Side-chain changes in an antibody Fv modelled against a Leptospira leucine-rich repeat protein

The binder covers a row of neighbouring strands, and the loops beside them, on a leucine-rich repeat protein from Leptospira kirschneri. On this surface, glutamates and arginines lie among isoleucine, leucine, tyrosine and proline side chains. The binding labels used here rest on predicted structures, so both contacts and outcomes are computed, not measured.

Target sequence: MTRIPNIRSLDGLSLCSSLLDLRVDSCKKIISLNGIENCIALNILSMIGLKLESLEPIRNLKRLEYVVFAGGTRISNRVDVLYNLPLLRELIVPKHAHLDLSRFPEGCNVRVVN

Starting Fv: VH: EVQLVESGGGLVQPKGSLKLSCAASGFSFGYRLMNWVRQAPGKGLEWVARIYSKMFESVTYYADSVKDRFTISRDDSQSMLYLQMNNLKTEDTAMYYCVRSSSRYWGQGTSVTVSS VL: DIQMTQSPASLSASVGETVTITCRASGNIKGWLAWFQQKQGKSPQLLVYNTNYLADGVPSRFSGSGSGTQYSLKINSLQPEDFGSYYCQHVGRSSDTFGGGTKLEIK

Co-folded model of the target and the binder:
């Protein structure tokens, strides 16, 4: 999975407990990650060119290993949930998120992009 | 389901070379950092090398014991991880494991014996 | 590089006993420590990651704890299938370090 054009949120994913890989590209209408919290097996999350209100819905996705917020993606609130993802190894975030990189374990490779 | 299958091990003389391969399946290989880990007979585990994903420029790191002799590489189009081992020494004798990121998935290993 | 000192190197215990294995890091590793079990002739299997998260399928009699430089794996009510070798691992950006291992023998 896949591109999800023309939706405001990820509510349709509420039953996707076995989903491993979610990549959302150029879905300009998405403003909420609600529904993603049920994707408890998720390893890969890539969000390109989105305007996200909050990262709170990913707080308990403890299997995330690879997370990308790039391509002009903006995140309004709750970027701090990223500090507590226990398997996170590769992270790309926009500069405006103002994350404190010292809060990530040495094993988490973080890249900051414009 | 995740599978990692190593190959390319064998008997080689000191100062020789071998290239190990790891065929990966059941996951998005190009989105994962990968490692080689080895275990000498009767000894503990030793990390050998790491290669990051393409989005992290496939940056590589090596244990001091193998630096400048071993080269880790990947072919994301074929879902393959490699370890080129040059100028082999008897202390490189070990089982070599292909290991995916968080160390949750290990191959079964391929045996390398360096002996005159 | 972080150095990991694992103790004890070997351990014998009876079925039903509780055992504890420890790892000390040469610097603060912020809880990024894993524990592995290895049966003879087999690949290592992940038991615990990030200090105290149990891997899928691992019995609840296993638990991890620690912070900073001191970490432990505890096995409650030891079972016959628990014998084998145990390793801790620190995961870094540029290198990983395993502890020296603990051979657990059941009497």
């Amino acid at each position: 999975m896949t591109r999800i054009p023309n939706i405001r949120s990820l509510d349709g994913l509420s039953l996707c407990s076995s989903l491993l890989d979610l990549r959302v590209d150029s879905c300009k209408k998405i403003i909420s990650l609600n529904g993603i919290e049920n994707c408890i097996a998720l390893n890969i999350l890539s969000m390109i060119g989105l305007k996200l209100e909050s990262l709170e819905p990913i707080r308990n996705l403890k299997r995330l290993e690879y997370v990308v917020f790039a391509g002009g993606t903006r995140i309004s609130n709750r970027v701090d949930v990223l500090y507590n993802l226990p398997l996170l190894r590769e992270l790309i975030v926009p500069k405006h998120a103002h994350l404190d990189l010292s809060r990530f374990p040495e094993g988490c490779n973080v890249r900051v992009v414009n | 389901e995740v599978q990692l299958v190593e190959s390319g091990g064998g008997l080689v003389q000191p100062k020789g070379s071998l290239k190990l391969s790891c065929a990966a399946s059941g996951f998005s290989f190009g989105y994962r950092l990968m490692n080689w880990v080895r275990q000498a007979p009767g000894k503990g585990l030793e990390w050998v090398a790491r290669i990051y994903s393409k989005m992290f420029e496939s940056v590589t790191y090596y244990a001091d014991s193998v630096k400048d002799r071993f080269t880790i590489s990947r072919d994301d189009s074929q879902s393959m991880l490699y370890l080129q081992m040059n100028n082999l020494k008897t202390e490189d004798t070990a089982m070599y494991y292909c290991v995916r990121s968080s160390s949750r998935y290990w191959g079964q290993g391929t045996s390398v014996t360096v002996s005159s | 590089d972080i150095q990991m000192t694992q103790s004890p190197a070997s351990l014998s215990a009876s079925v039903g006993e509780t055992v504890t294995i420890t790892c000390r890091a040469s610097g603060n590793i912020k809880g990024w420590l894993a524990w592995f079990q290895q049966k003879q002739g087999k690949s290592p299997q992940l038991l615990v990651y990030n200090t105290n998260y149990l891997a899928d399928g691992v019995p609840s009699r296993f638990s991890g704890s620690g912070s900073g430089t001191q970490y432990s794996l505890k096995i409650n009510s030891l079972q016959p299938e628990d014998f084998g070798s145990y390793y801790c691992q620190h995961v870094g950006r540029s290198s990983d370090t395993f502890g020296g291992g603990t051979k657990l023998e059941i009497k």

Numbering runs sequentially along each chain. Binder residues are marked heavy or light, and all others belong to the target. Each candidate is built on and compared with the template, the best design so far.

(1) Light p.Lys30Gly is computed to give far weaker binding. In the template, this CDR-L1 lysine hydrogen-bonds to the backbone of target Ser102, whereas the glycine variant yields no reliable model of the complex. Losing that bond or loosening the loop could be responsible.

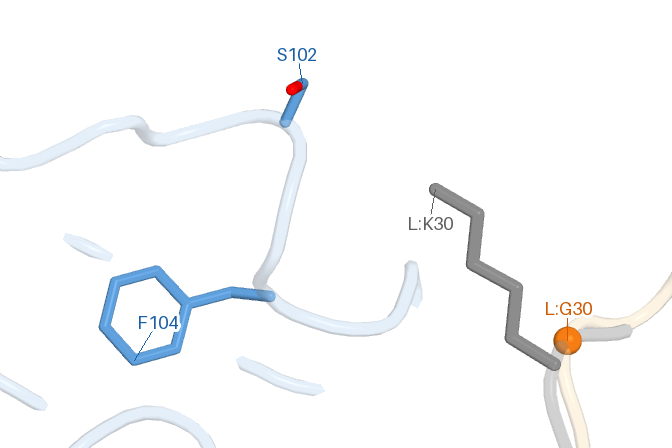
Light p.Lys30Gly near target Ser102 and Phe104, with the old side chain gray, the new one orange and target residues blue, as in all close-ups. The close-ups each come from a single predicted structure, whose polar contacts are dashed; the text counts only contacts that most of the models share.

(2) The heavy p.Arg32Ser variant is predicted to bind more tightly and becomes the template. The CDR-H1 arginine hydrogen-bonds to target Asn43, lies against it and Ile44, and forms a salt bridge with Glu65; serine only grazes Glu90. Heavy Arg100 takes over the bond to Asn43, and heavy Ser102 settles against Glu65, although heavy Arg104 loses its salt bridge there. Removing the long side chain may let CDR-H3 fit better.

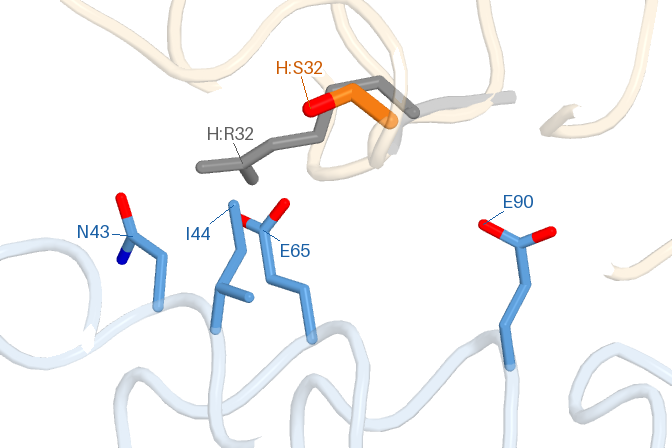
Heavy p.Arg32Ser with target Asn43, Ile44, Glu65 and Glu90.

(3) Together, heavy p.Tyr31Gln and heavy p.Ser53Arg render the modelled binder far less adherent, with no dependable placement on the target. In the template, heavy Tyr31 hydrogen-bonds to target Arg23 and rests on Arg23, Ile44 and Tyr66, while heavy Ser53 meets Tyr66 and bonds to Glu90 through backbone and side chain. Glutamine lacks the broad ring and arginine may be too bulky, but their effects cannot be separated.

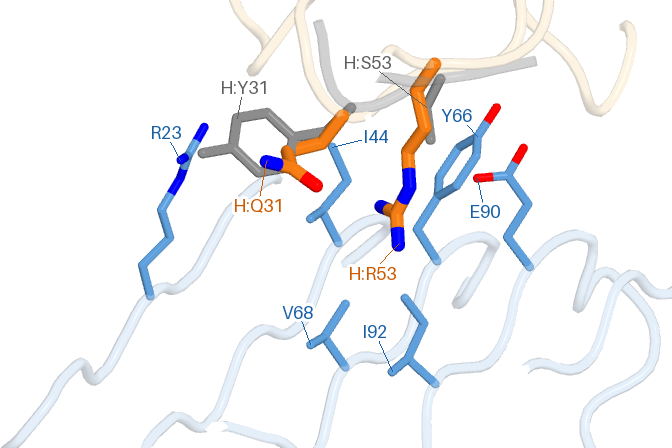
Heavy p.Tyr31Gln and p.Ser53Arg with target Arg23, Ile44, Tyr66 and Glu90.

(4) Once light p.Gly92Val is introduced, the predicted interaction strengthens, and the change is carried forward. Glycine in CDR-L3 only skims target Glu106 and Gly107; valine sits against Glu106, while light Val91 loses contact with Arg89. The gain may come from restraining a flexible backbone, rather than from the added contact itself.

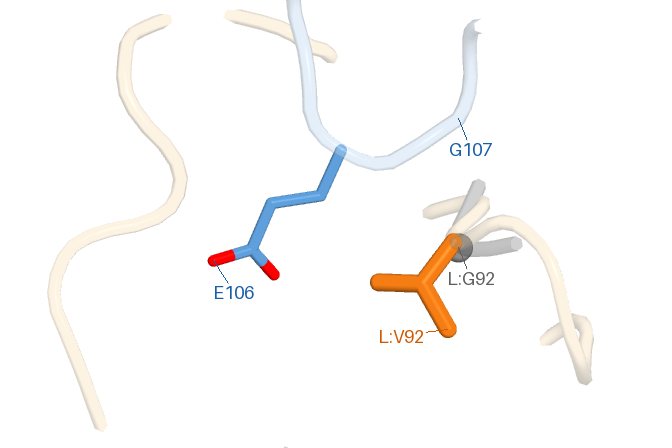
Light p.Gly92Val with target Glu106 and Gly107.

(5) For heavy p.Arg50Phe, the computed result is far weaker binding. This CDR-H2 arginine has no persistent target contact in the template, yet the variant cannot be placed with confidence. The contacts do not explain this; the arginine may support the Fv's own structure.

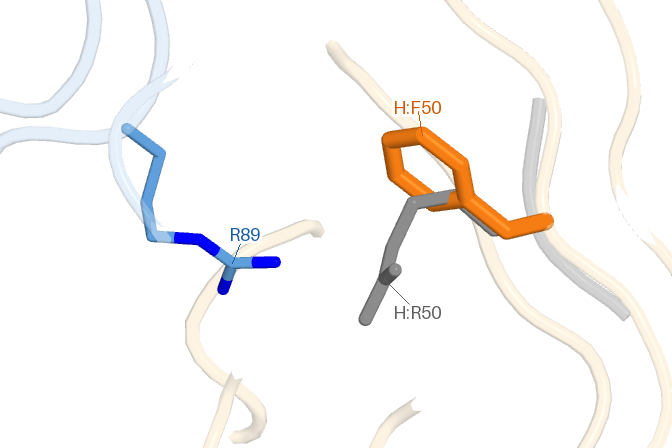
Heavy p.Arg50Phe, laid onto the template's pose, near target Arg89.

(6) The heavy p.Ser28Tyr variant is expected to bind about as tightly as the template and is not retained. Serine in CDR-H1 hydrogen-bonds to target Asp21; tyrosine bonds to it through the backbone and leans on Met1, while heavy Arg104 gains contact with Leu87. Extra surface at the target's terminus apparently adds little.

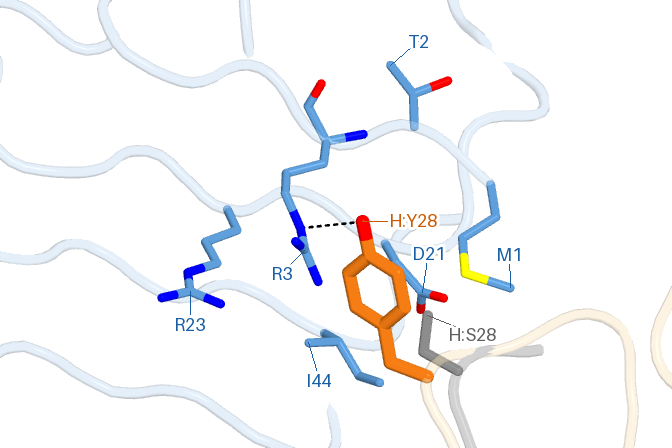
Heavy p.Ser28Tyr with target Met1, Asp21 and Arg23.

(7) Heavy p.Glu57Tyr with light p.Val92Leu makes the binder less adherent in the prediction, and both are dropped. The CDR-H2 glutamate scarcely reaches target Arg111, whereas tyrosine lies against it and forms a hydrogen bond. Leucine meets Glu106 as valine does. The contacts do not account for the decline; lost charge attraction or leucine's extra bulk might contribute.

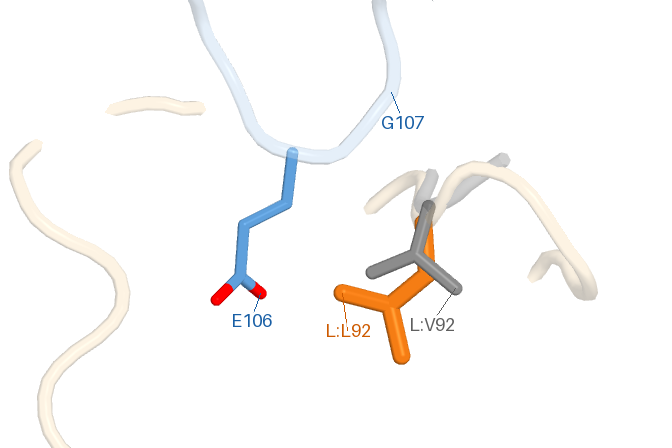
Light p.Val92Leu with target Glu106 and Gly107.

(8) With heavy p.Ser32Ile and light p.Arg93Lys in place, the modelled interaction strengthens, giving a new template. Serine only brushes target Ile44 and Glu90, whereas isoleucine nestles against Ile44 and Glu65, a plausible nonpolar fit. Lysine preserves arginine's backbone-to-backbone bond with Glu106 and its contact with Asn109. Light Val91 gains a backbone bond to Gly107, while heavy Ser102 loses its hydrogen bond and packing with Glu65. Neither change can be credited alone.

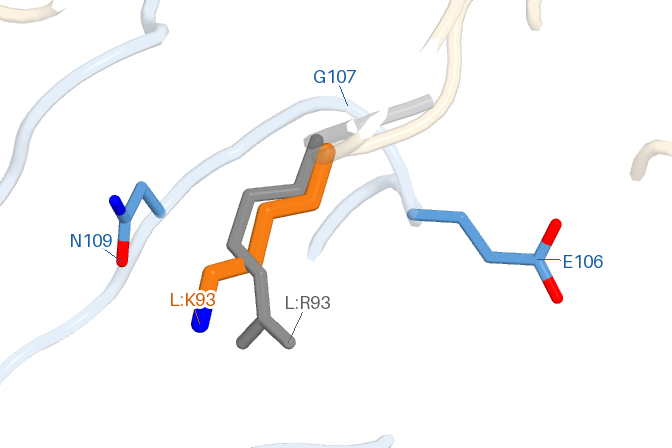
Light p.Arg93Lys with target Glu106, Gly107 and Asn109.

(9) Weaker binding is computed for heavy p.Ser101Leu, so serine stays. The small CDR-H3 residue makes only glancing contact with target Glu65 and Arg89, while leucine presses against both. A hydrophobic group between these charged side chains may deprive them of water without offering a polar partner.

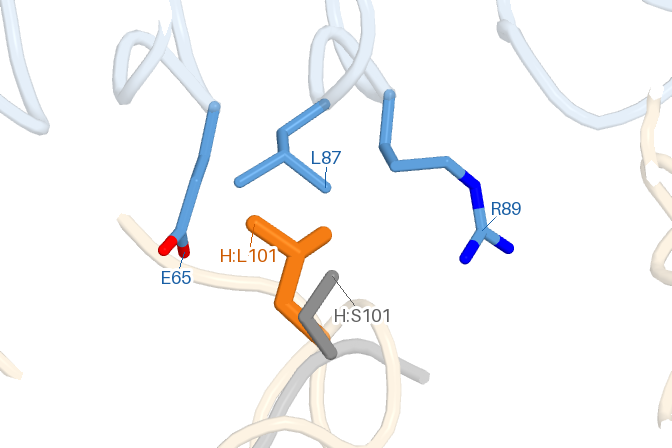
Heavy p.Ser101Leu with target Glu65, Leu87 and Arg89.

(10) The heavy p.Arg104Val variant is predicted to bind much as the template does and is set aside. Valine removes a positive CDR-H3 charge near target Arg63 and just reaches Leu87, which heavy Ser102 now contacts. Any repulsion between the arginines seems minor or offset.

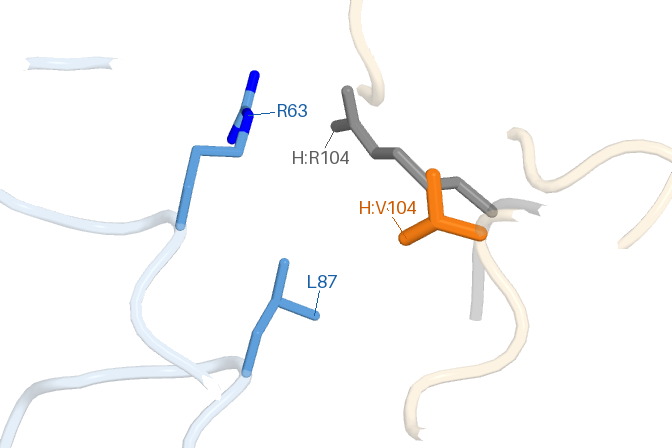
Heavy p.Arg104Val with target Arg63 and Leu87.

(11) Heavy p.Leu33Phe and light p.Tyr53Leu together lower the predicted affinity and are not kept. In CDR-H1, phenylalanine retains leucine's contacts with target Arg89 and Glu90, including the backbone bond to Glu90. In CDR-L2, tyrosine spans Lys62 and Pro86, but leucine reaches only Pro86. Either the reduced coverage or crowding by phenylalanine could matter.

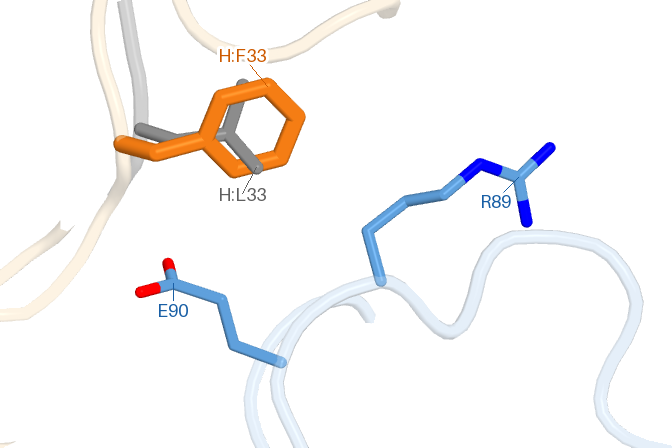
Heavy p.Leu33Phe with target Arg89 and Glu90.

(12) Once heavy p.Leu33Ile and light p.Tyr49Asn are introduced, the computed interaction weakens greatly, leaving the template unchanged. Isoleucine still meets target Arg89 and Glu90 but loses the backbone bond to Glu90. The framework tyrosine covers Pro86 and Leu87; asparagine touches Leu87 and hydrogen-bonds to the Pro86 backbone. Heavy Phe56 loses Leu91, and new contacts of heavy Ser102 with Glu65 and light Trp32 with Phe104 do not compensate. The lost bond and lost ring are both plausible causes.

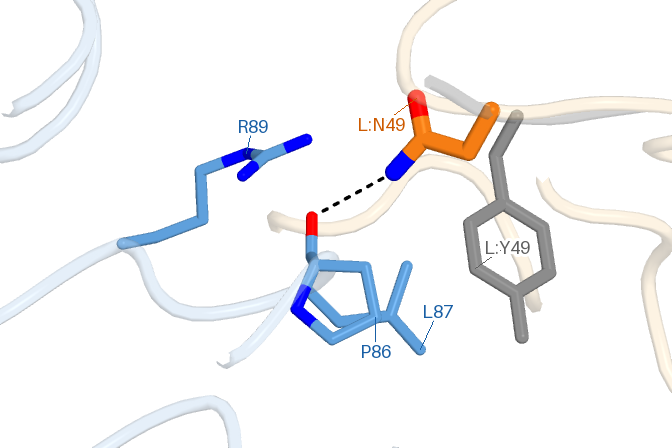
Light p.Tyr49Asn with target Pro86, Leu87 and Arg89.

(13) Light p.Val92Thr gives essentially unaltered computed binding, and valine remains. Threonine, similar in shape, also rests on target Glu106. Heavy Ser101 and heavy Ser102 gain hydrogen bonds to Arg89 and the Leu87 backbone respectively, while heavy Arg50 approaches the like-charged Arg89. These shifts may cancel.

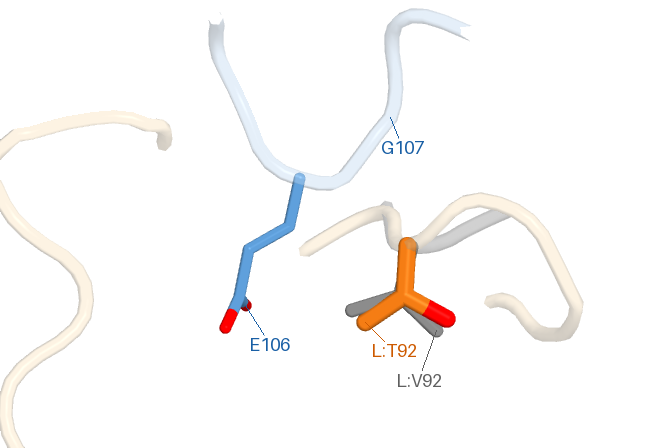
Light p.Val92Thr with target Glu106 and Gly107.

(14) The heavy p.Met55Gly variant is expected to bind about as tightly as the template and is not adopted. Glycine gives up the CDR-H2 methionine's contacts with target Tyr66 and Ile92 but keeps the backbone bond to Arg111. The side chain therefore appears dispensable.

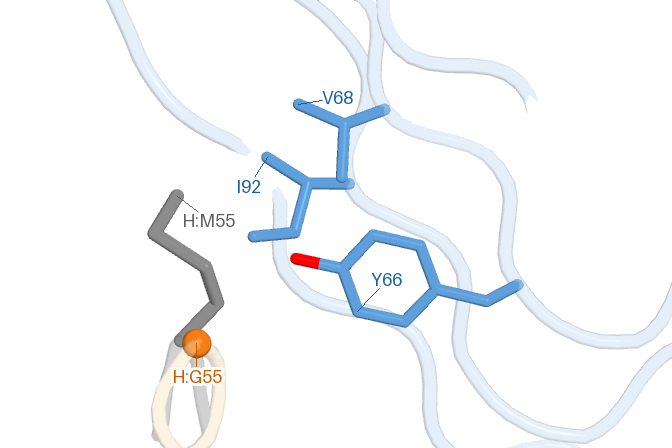
Heavy p.Met55Gly with target Tyr66, Val68 and Ile92.

(15) Light p.Asp56Glu leaves the modelled binder about as adherent as before, so aspartate is kept. Both acids form a salt bridge from CDR-L2 to target Arg63, and heavy Ser102 gains contact with Leu87. The flexible arginine probably accommodates either length.

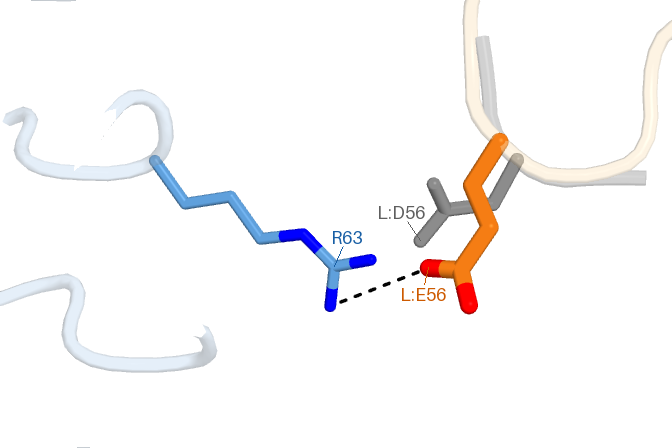
Light p.Asp56Glu with target Arg63.

(16) After light p.Val92Ser is introduced, the predicted interaction persists at about the same strength, and the template stands. Serine trades valine's contact with target Glu106 for faint touches on Arg89, Glu106 and Gly107, with the same heavy-chain shifts as in candidate 13. Close packing thus seems unnecessary, consistent with the earlier gain arising from replacing glycine.

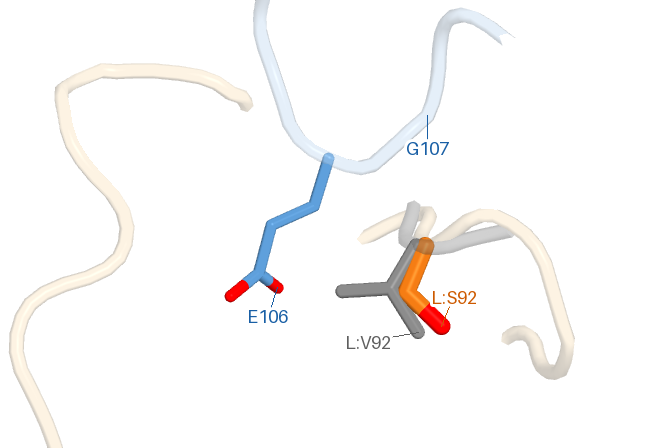
Light p.Val92Ser with target Glu106 and Gly107.

(17) Heavy p.Tyr52Lys is computed to weaken binding and is discarded. The CDR-H2 ring lies against target Glu90 and Asn109. Lysine keeps contact with Asn109 and adds a hydrogen bond, but leaves Glu90 despite its opposite charge, and heavy Leu33 loses its backbone bond to Glu90. The ring may help hold that arrangement together.

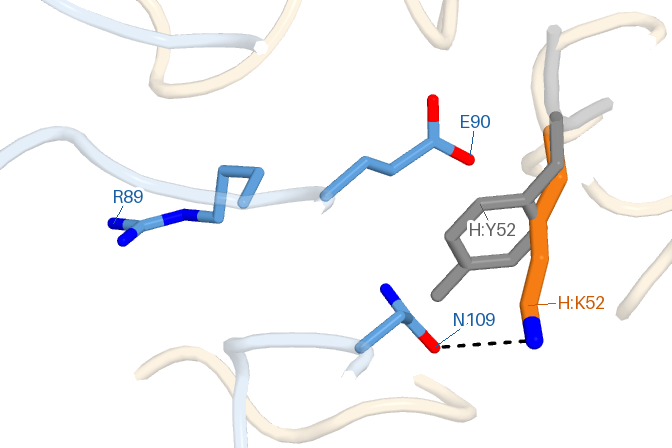
Heavy p.Tyr52Lys with target Arg89, Glu90 and Asn109.

The best design is candidate 8, which differs from the start by heavy p.Arg32Ile, light p.Gly92Val and light p.Arg93Lys. It is predicted to bind far more tightly than the starting Fv, through a confidently modelled interface.

Final Fv: VH: EVQLVESGGGLVQPKGSLKLSCAASGFSFGYILMNWVRQAPGKGLEWVARIYSKMFESVTYYADSVKDRFTISRDDSQSMLYLQMNNLKTEDTAMYYCVRSSSRYWGQGTSVTVSS VL: DIQMTQSPASLSASVGETVTITCRASGNIKGWLAWFQQKQGKSPQLLVYNTNYLADGVPSRFSGSGSGTQYSLKINSLQPEDFGSYYCQHVVKSSDTFGGGTKLEIK

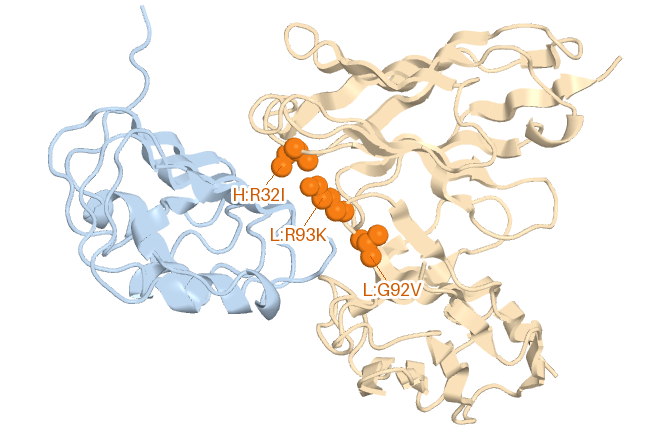
The final complex, with the target pale blue, the binder pale orange and side chains that differ from the start as orange spheres.

The predictions favor a binder organized around target Glu90, with hydrogen bonds from heavy Ser53 and the heavy Leu33 backbone, and the rings of heavy Tyr52 and heavy Phe56 alongside. They also favor keeping tyrosines at heavy 31, over target Arg23, Ile44 and Tyr66, and at light 49 and 53, over Pro86, although these were changed only in pairs. Heavy 32 is better served by serine than arginine, and isoleucine in the best design covers Ile44 while heavy Arg100 engages Asn43 and Glu65. CDR-L3 meets Glu106 and Gly107 through its backbone, with valine, threonine or serine suitable at light 92. Either acid at light 56 pairs with Arg63, and heavy 28, 55 and 104 tolerate the changes tried.

The models disfavor glycine at light 30 or 92, phenylalanine at heavy 50, lysine at heavy 52, and leucine at heavy 101, between target Glu65 and Arg89. Added contact alone is a poor guide to predicted affinity on this surface, where preserving the bonds to Glu90 and the aromatic cover appears to matter more.